# Mutations in a nanobody designed against a gamma-glutamylcyclotransferase family protein

Target, a gamma-glutamylcyclotransferase family protein from Verrucomicrobiales: MSDERSGLVFVYGTLRKGASNHWRMEAAARRGPARVRGWLYTIDWYPGLVLDPRGDEVVGEVYEVPSKTLAALDEFEGAEFERVRAVVQPEDGKPVEAWVYAFRGGVEGRAPRRPADWLLAEE

Starting binder, a nanobody (VHH): EVQLVESGGGQVETGGSLRLSCQASGSLSDLKPVAWFRQRPGKEREFVATILLEESRPTYGSSVKGRFTISRDNAKSTVYLQMNSLKPEDTAVYYCYAERGSRKSWGQGTQVTVSS

Modelled complex:
Amino acid sequence: MSDERSGLVFVYGTLRKGASNHWRMEAAARRGPARVRGWLYTIDWYPGLVLDPRGDEVVGEVYEVPSKTLAALDEFEGAEFERVRAVVQPEDGKPVEAWVYAFRGGVEGRAPRRPADWLLAEE
Amino acid sequence: EVQLVESGGGQVETGGSLRLSCQASGSLSDLKPVAWFRQRPGKEREFVATILLEESRPTYGSSVKGRFTISRDNAKSTVYLQMNSLKPEDTAVYYCYAERGSRKSWGQGTQVTVSS
């Protein structure tokens, strides 16, 4: 019963299905594709998201993430990211609140990645 | 910290094949995951393939899926990347990567050049 306390997490980068760190989501239940407003940047081999209601529709996925997995993700994402709540738009549902790992680093001198979908080739 | 040494890079024509090796210090059993990344000229590093030690089901980047195969030989503490149907776009420095616990380790890289 206590490990039922899970939260919704929107992922937009290496945790997505088909990406390098997806294995970290093995205990999570995938809800499906979704989008969030913001600016997606290429940081290194991983992206960073800056939430902004005036931004692009950044493509991602929503997961139900158990508390143990959420704690492990917090540790993995580290100091460059902050876990915050945001309203995300599922492809086939009403908007929901989910946790998002927002990038805390500077993006000065960087252009937003286009298309705003980490799994597509950058233009 | 684990030490990783890549080998097997070189020059090959379009359509050719290469097999990269990554020799790890110590046992592979402690490493989760082991992966390959690459850095094409003027680009950031990008994911190529990963394999978890205990699950053995690999994951591939979309640009290499169906052409590249990651595998491992625990007796030799070595991870391989078999690269088939090579294209000029595969020209890059290829890096081996591994984690032991929360410690991340990178190899020094091996150059792969695919000529037209």

The site includes two target tryptophans. Target Trp23 lies in a helix and meets binder Lys32 and Pro33 of the CDR1 loop and Leu52 of CDR2, while neighbouring target Arg24 forms a salt bridge with Glu99 of CDR3. Target Trp45 lies in a loop against binder framework residues Phe37, Arg45 and Trp106, and Arg45 also pairs with target Asp44. Residues are numbered sequentially along each chain, not by an antibody scheme.

Nothing here has been tested in the laboratory: the structures and all effects on binding are a model's predictions. Each mutant is built from the running best, initially the starting design, and compared with it.

(1) The first mutant changes binder Leu52 to Phe and Glu55 to Leu, both in CDR2. Leu52 rests on target Trp23, whereas Glu55 has no consistent partner. The mutant is inferior by the score and is dropped. The model cannot place it reliably on the target. A phenyl ring may be too bulky beside Trp23, but the two mutations cannot be judged separately.

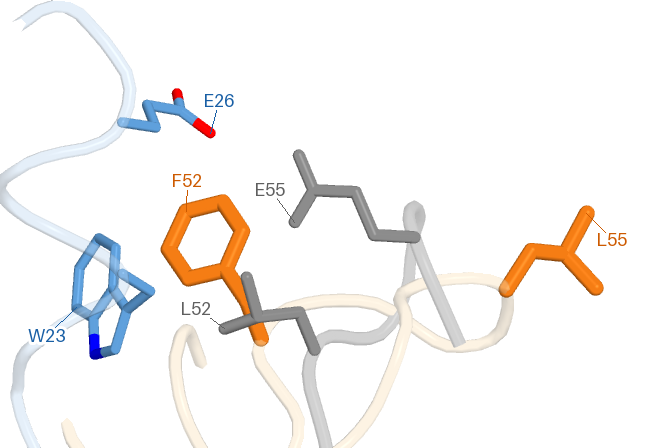
Leu52 to Phe and Glu55 to Leu near target Trp23 and Glu26, with old side chains in gray, new ones in orange and target residues in blue. Each close-up shows one of several predicted models, with close polar atoms joined by dashes; a bond that most other predictions lack is treated as absent in the text.

(2) Binder Leu52 to Ile replaces the side chain lying against target Trp23 with its isomer. The score is essentially unchanged, and the starting design remains the running best. Ile52 keeps the Trp23 contact, while binder Thr59 loses its contact with target Gly18. The indole ring appears to accept either branched aliphatic shape.

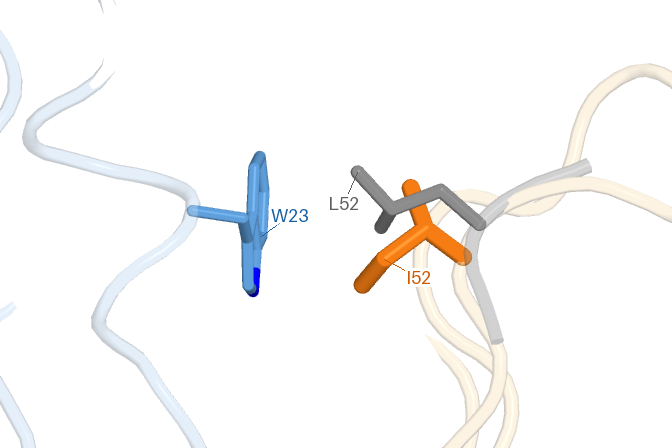
Leu52 to Ile beside target Trp23.

(3) In CDR1, binder Lys32 to Tyr alters another residue that contacts target Trp23. By the score this mutant is far inferior, so Lys32 stays. No dependable binding geometry emerges. One possibility is that the flexible lysine chain can lie along the indole where a rigid aromatic ring cannot.

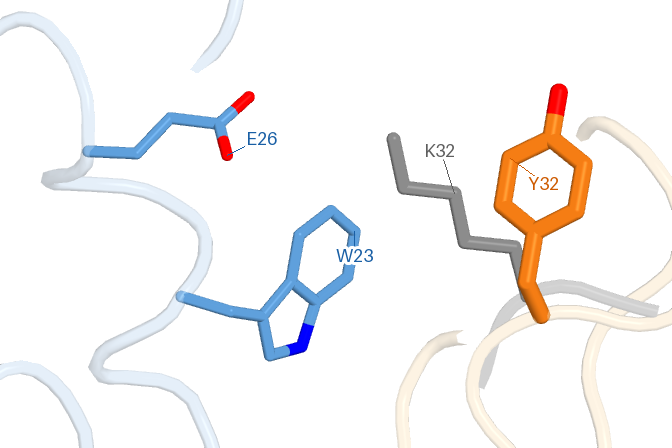
Lys32 to Tyr, laid onto the earlier design's pose, with target Trp23 and Glu26.

(4) Binder Leu52 to Met exchanges the branched side chain on target Trp23 for a longer, unbranched one. The result is inferior by the score and is set aside. Its placement on the target is uncertain. Since methionine is also nonpolar, hydrophobicity alone seems insufficient here, and a compact, branched shape may matter.

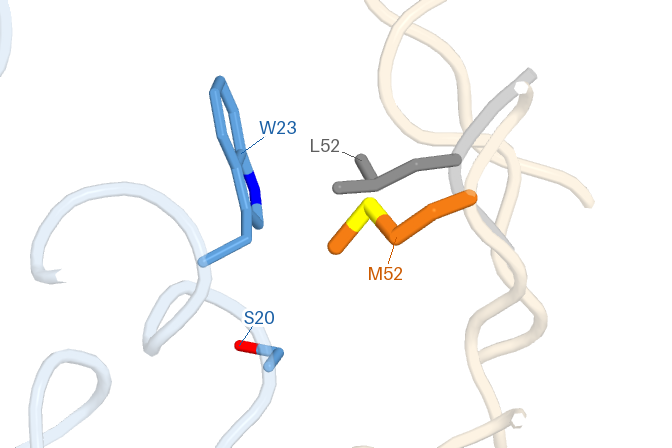
Leu52 to Met with target Ser20 and Trp23.

(5) This mutant combines binder Lys32 to Arg with Leu52 to Arg, replacing two residues that touch target Trp23. It is far inferior by the score, and neither mutation is kept. The model finds no convincing arrangement of the complex. Position 32 retains its charge, so the new charge at a nonpolar contact makes Arg52 the likelier cause, although neither mutation is isolated.

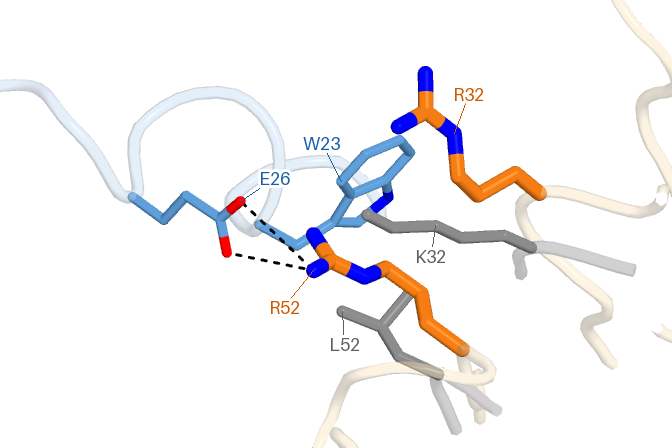
Leu52 to Arg and Lys32 to Arg with target Trp23 and Glu26.

(6) Binder Leu52 to Phe is paired with Lys104 to Trp in CDR3. Leu52 sits against target Trp23, and Lys104 only grazes target Phe76. The pair proves far inferior by the score and is discarded. Its contacts cannot be assigned with confidence. Two larger aromatic side chains may crowd the interface, but the share of each is unknown.

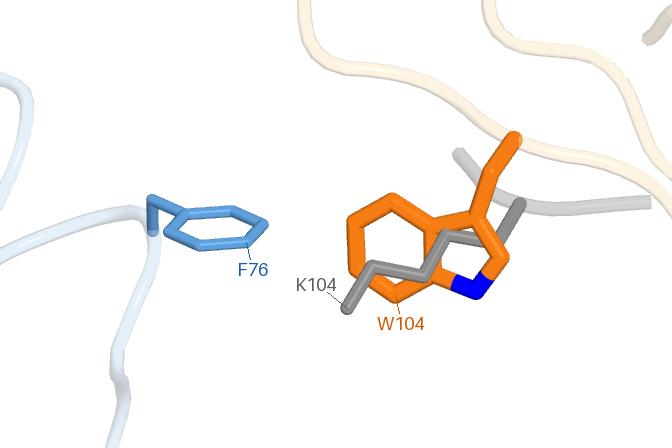
Lys104 to Trp beside target Phe76.

(7) Two CDR2 mutations come together, binder Thr50 to Asp and Leu52 to Val. Thr50 is in marginal contact with target Ser20, and Leu52 lies on target Trp23. The mutant is superior by the score and becomes the running best, carrying both mutations forward. Val52 keeps the Trp23 contact, and Asp50 lightly touches Ser20 and Trp23. In CDR3, binder Ser102 now meets target Glu75, and binder Lys104 forms a hydrogen bond to the backbone of target Phe76. Binder Thr59 no longer reaches target Gly18. The nanobody may settle a little differently, bringing CDR3 closer, but neither mutation can be credited alone.

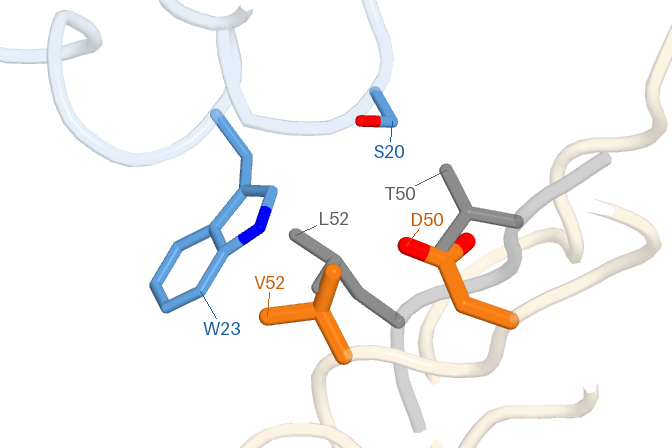
Leu52 to Val and Thr50 to Asp with target Ser20 and Trp23.

(8) Binder Pro33 to Arg replaces the small CDR1 ring that rests on target Trp23. The score places this mutant far inferior to the running best, and proline is retained. There is no trustworthy model of its interface. A long, charged side chain probably fits poorly here, and it could also be repelled by nearby target Arg24.

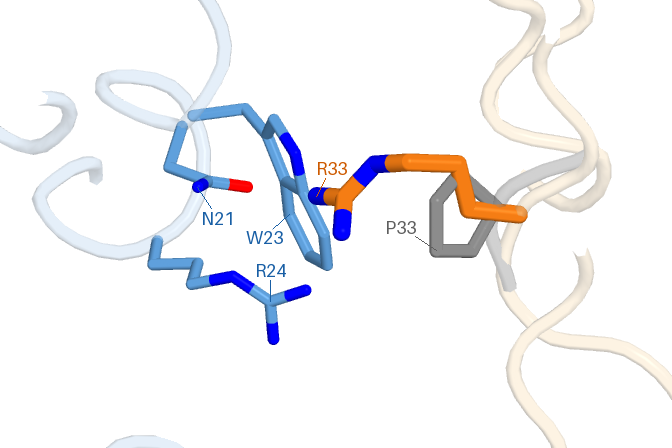
Pro33 to Arg, laid onto the earlier design's pose, with target Asn21, Trp23 and Arg24.

(9) Binder Asp50 to Glu is combined with Ser102 to Asn. Asp50 skims target Ser20 and Trp23, while Ser102 sits against target Glu75 and forms a hydrogen bond with it. This combination is far inferior by the score and is not adopted. The model leaves its orientation unresolved. Both side chains grow, and disturbing the close fit at Glu75 is a plausible explanation, though Glu50 may also contribute.

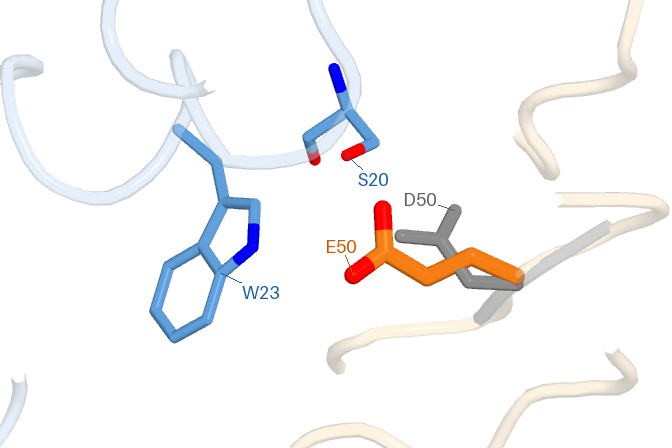
Asp50 to Glu, laid onto the earlier design's pose, with target Ser20 and Trp23.

(10) Binder Pro33 to Val substitutes a nonpolar residue of similar size for the proline touching target Trp23. By the score the mutant is inferior, and Pro33 stays. Val33 still contacts Trp23. Elsewhere, target Glu26 gains a salt bridge with binder Arg57 but also comes near the like charge of binder Glu55. These mixed changes do not clearly explain the result; proline may help by holding CDR1 in shape.

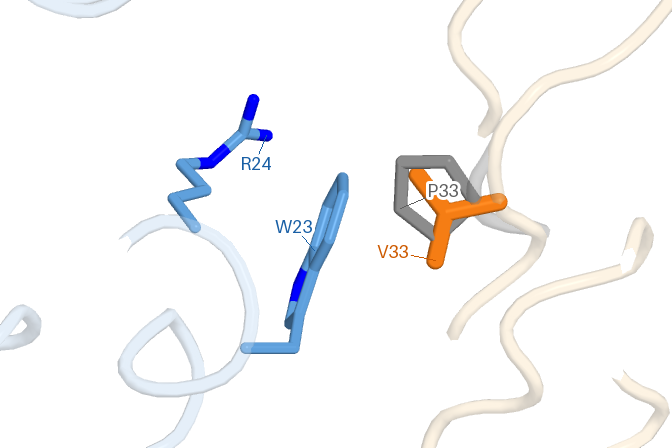
Pro33 to Val with target Trp23 and Arg24.

(11) Binder Asp50 to Met replaces a carboxylate in slight contact with target Ser20 and Trp23. This mutant is superior by the score, and the running best now carries Met50 with Val52. Met50 touches the same two residues and also target Asn21, all of them lightly, so the contacts explain little. A longer, uncharged side chain may fill the space better while avoiding the cost of stripping water from a carboxylate.

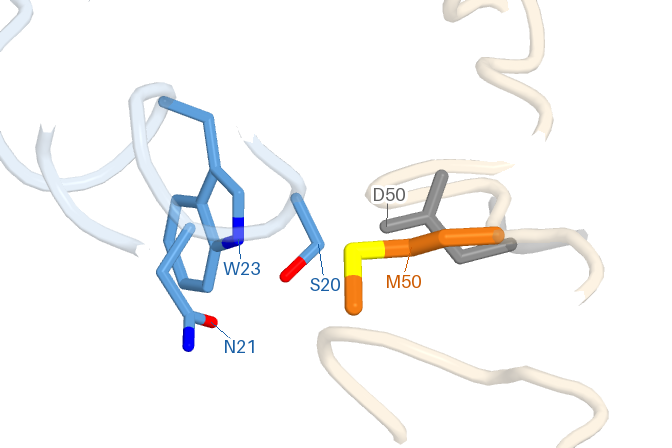
Asp50 to Met with target Ser20, Asn21 and Trp23.

(12) Binder Ser102 to Arg puts a positive charge where the serine meets target Glu75. The outcome is far inferior by the score, and serine is kept. Arg102 does lie against Glu75 and forms a salt bridge with it, and binder Met50 makes fuller contact with target Ser20. These gains do not account for the decline. Accommodating and immobilising so large a side chain may cost more than the ion pair returns.

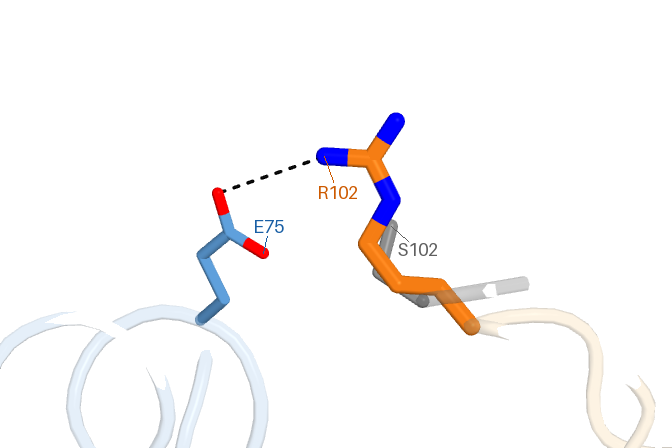
Ser102 to Arg beside target Glu75.

(13) Binder Ser102 to Asp places a negative charge at the same contact with target Glu75. It too is far inferior by the score, leaving the running best unchanged. The packing contact disappears, and the carboxylate of Asp102 sits near that of Glu75. Repulsion between them is the likely reason.

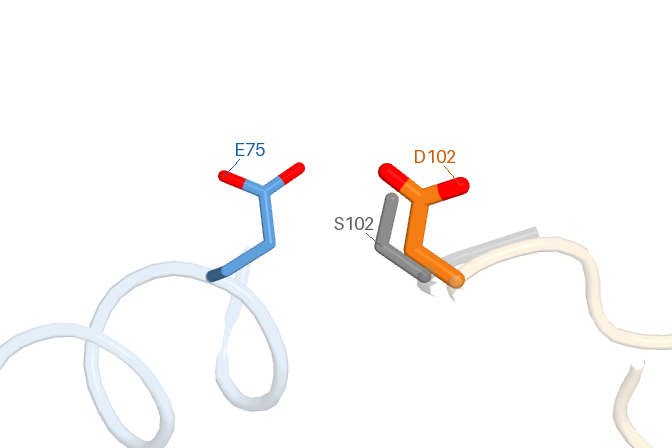
Ser102 to Asp beside target Glu75.

(14) Binder Met50 to Ser shortens the side chain that brushes target Ser20, Asn21 and Trp23. Judged by the score, the mutant is far inferior, so Met50 remains. Ser50 retains only a faint contact with Ser20. This suggests that the reach and nonpolar bulk of methionine matter even though its individual contacts are light.

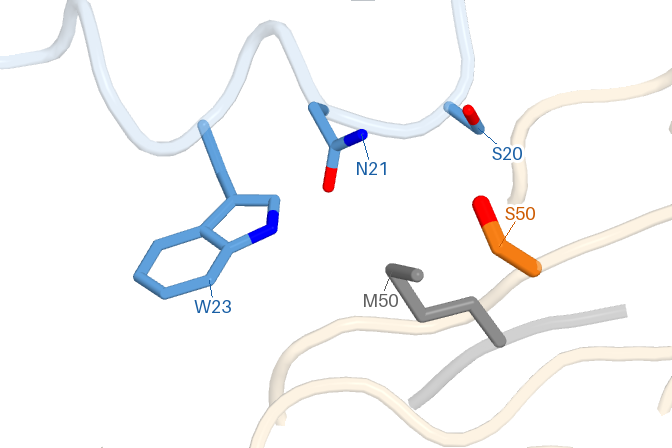
Met50 to Ser with target Ser20, Asn21 and Trp23.

(15) Binder Val52 to Asn swaps the aliphatic group on target Trp23 for a small amide. The mutant is far inferior by the score, and valine is retained. No reliable bound position is found. Asparagine is close in size to the residues accepted here, so its polarity is the probable difficulty against the indole.

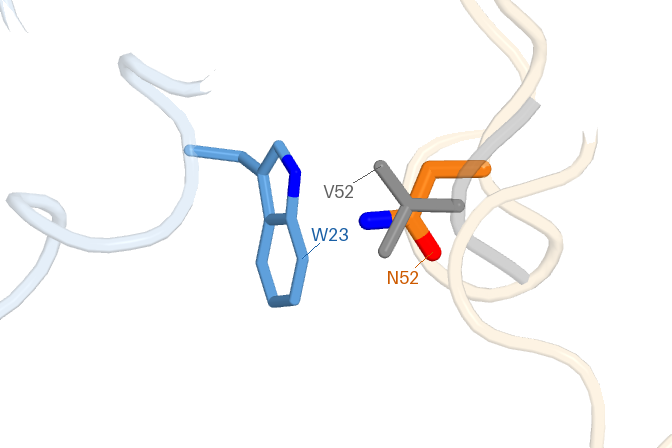
Val52 to Asn beside target Trp23.

(16) Binder Lys32 to Tyr is joined by Met50 to Thr, which restores the starting residue at that position. Lys32 lies against target Trp23, and Met50 grazes target Ser20, Asn21 and Trp23. Together the mutations are far inferior by the score, and both are dropped. The modelled complex is too uncertain to interpret. Tyr32 is damaging alone in mutant 3 and may be so again, while the loss of methionine could add to the effect.

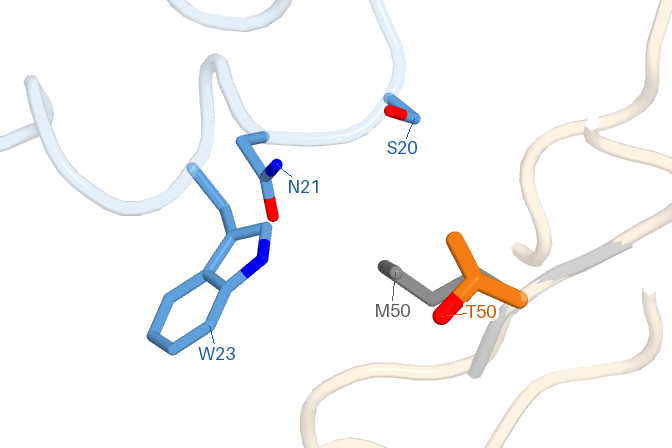
Met50 to Thr, laid onto the earlier design's pose, with target Ser20, Asn21 and Trp23.

(17) Binder Glu99 to Asp and Ser102 to Ala trim two CDR3 side chains. Glu99 forms the salt bridge with target Arg24, and Ser102 contacts target Glu75. By the score this mutant is far inferior, and it is not kept. The model cannot settle on how it would bind. Aspartate may be too short to reach Arg24, and alanine lacks a hydroxyl to offer Glu75, but these effects cannot be separated.

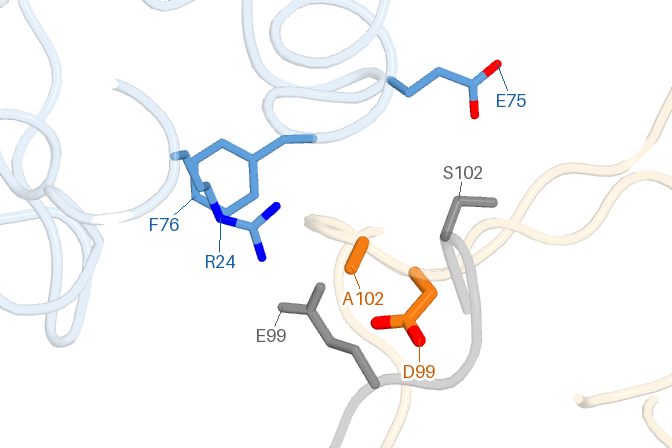
Ser102 to Ala and Glu99 to Asp with target Arg24, Glu75 and Phe76.

The best design overall is mutant 11: EVQLVESGGGQVETGGSLRLSCQASGSLSDLKPVAWFRQRPGKEREFVAMIVLEESRPTYGSSVKGRFTISRDNAKSTVYLQMNSLKPEDTAVYYCYAERGSRKSWGQGTQVTVSS

It differs from the starting nanobody by Thr50 to Met and Leu52 to Val, and is far superior to it by the score. Its interface is predicted with moderate confidence.

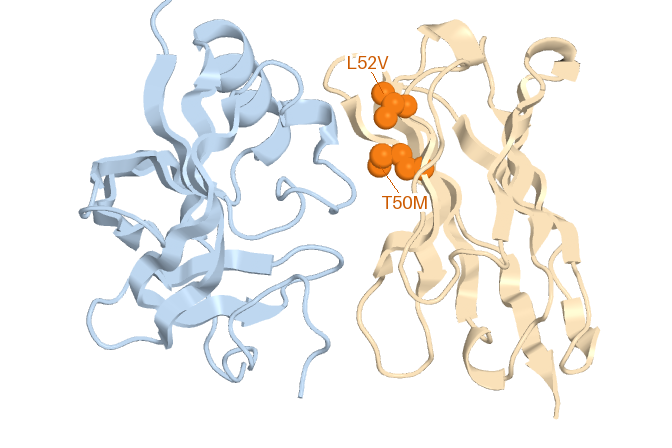
The whole final complex, with the target in pale blue, the binder in pale orange, and the changed side chains, Met50 and Val52, as orange spheres.

The predictions favor a closely fitted, largely nonpolar surface around target Trp23, supplied by binder Lys32, Pro33, Met50 and Val52. Position 52 suits a branched aliphatic residue: leucine and isoleucine are about equal, and valine appears in the best design, though its own contribution is not isolated. Position 50 does better with the long, uncharged methionine than with aspartate or serine. Lysine at 32 and proline at 33 are preferred to the few alternatives tried.

In CDR3, the favored design has Glu99 paired with target Arg24, a small, neutral Ser102 against target Glu75, and Lys104 hydrogen bonded to the backbone of target Phe76. The framework carries the rest of the modelled interface. Binder Phe37, Arg45 and Trp106 meet target Trp45, and Arg45 adds backbone hydrogen bonds and a salt bridge to target Asp44. Binder Glu44 lies against target Thr42 and Asp44, and binder Phe47 against target Ser20. No mutant alters these framework positions, so their tolerance is unknown.

The predictions argue against a polar or unbranched residue at binder position 52, tyrosine at 32, loss of proline at 33, a short polar residue at 50, and either charge at 102. As Arg102 shows, an added salt bridge need not improve predicted binding, and side-chain size and shape appear to count for more at this site.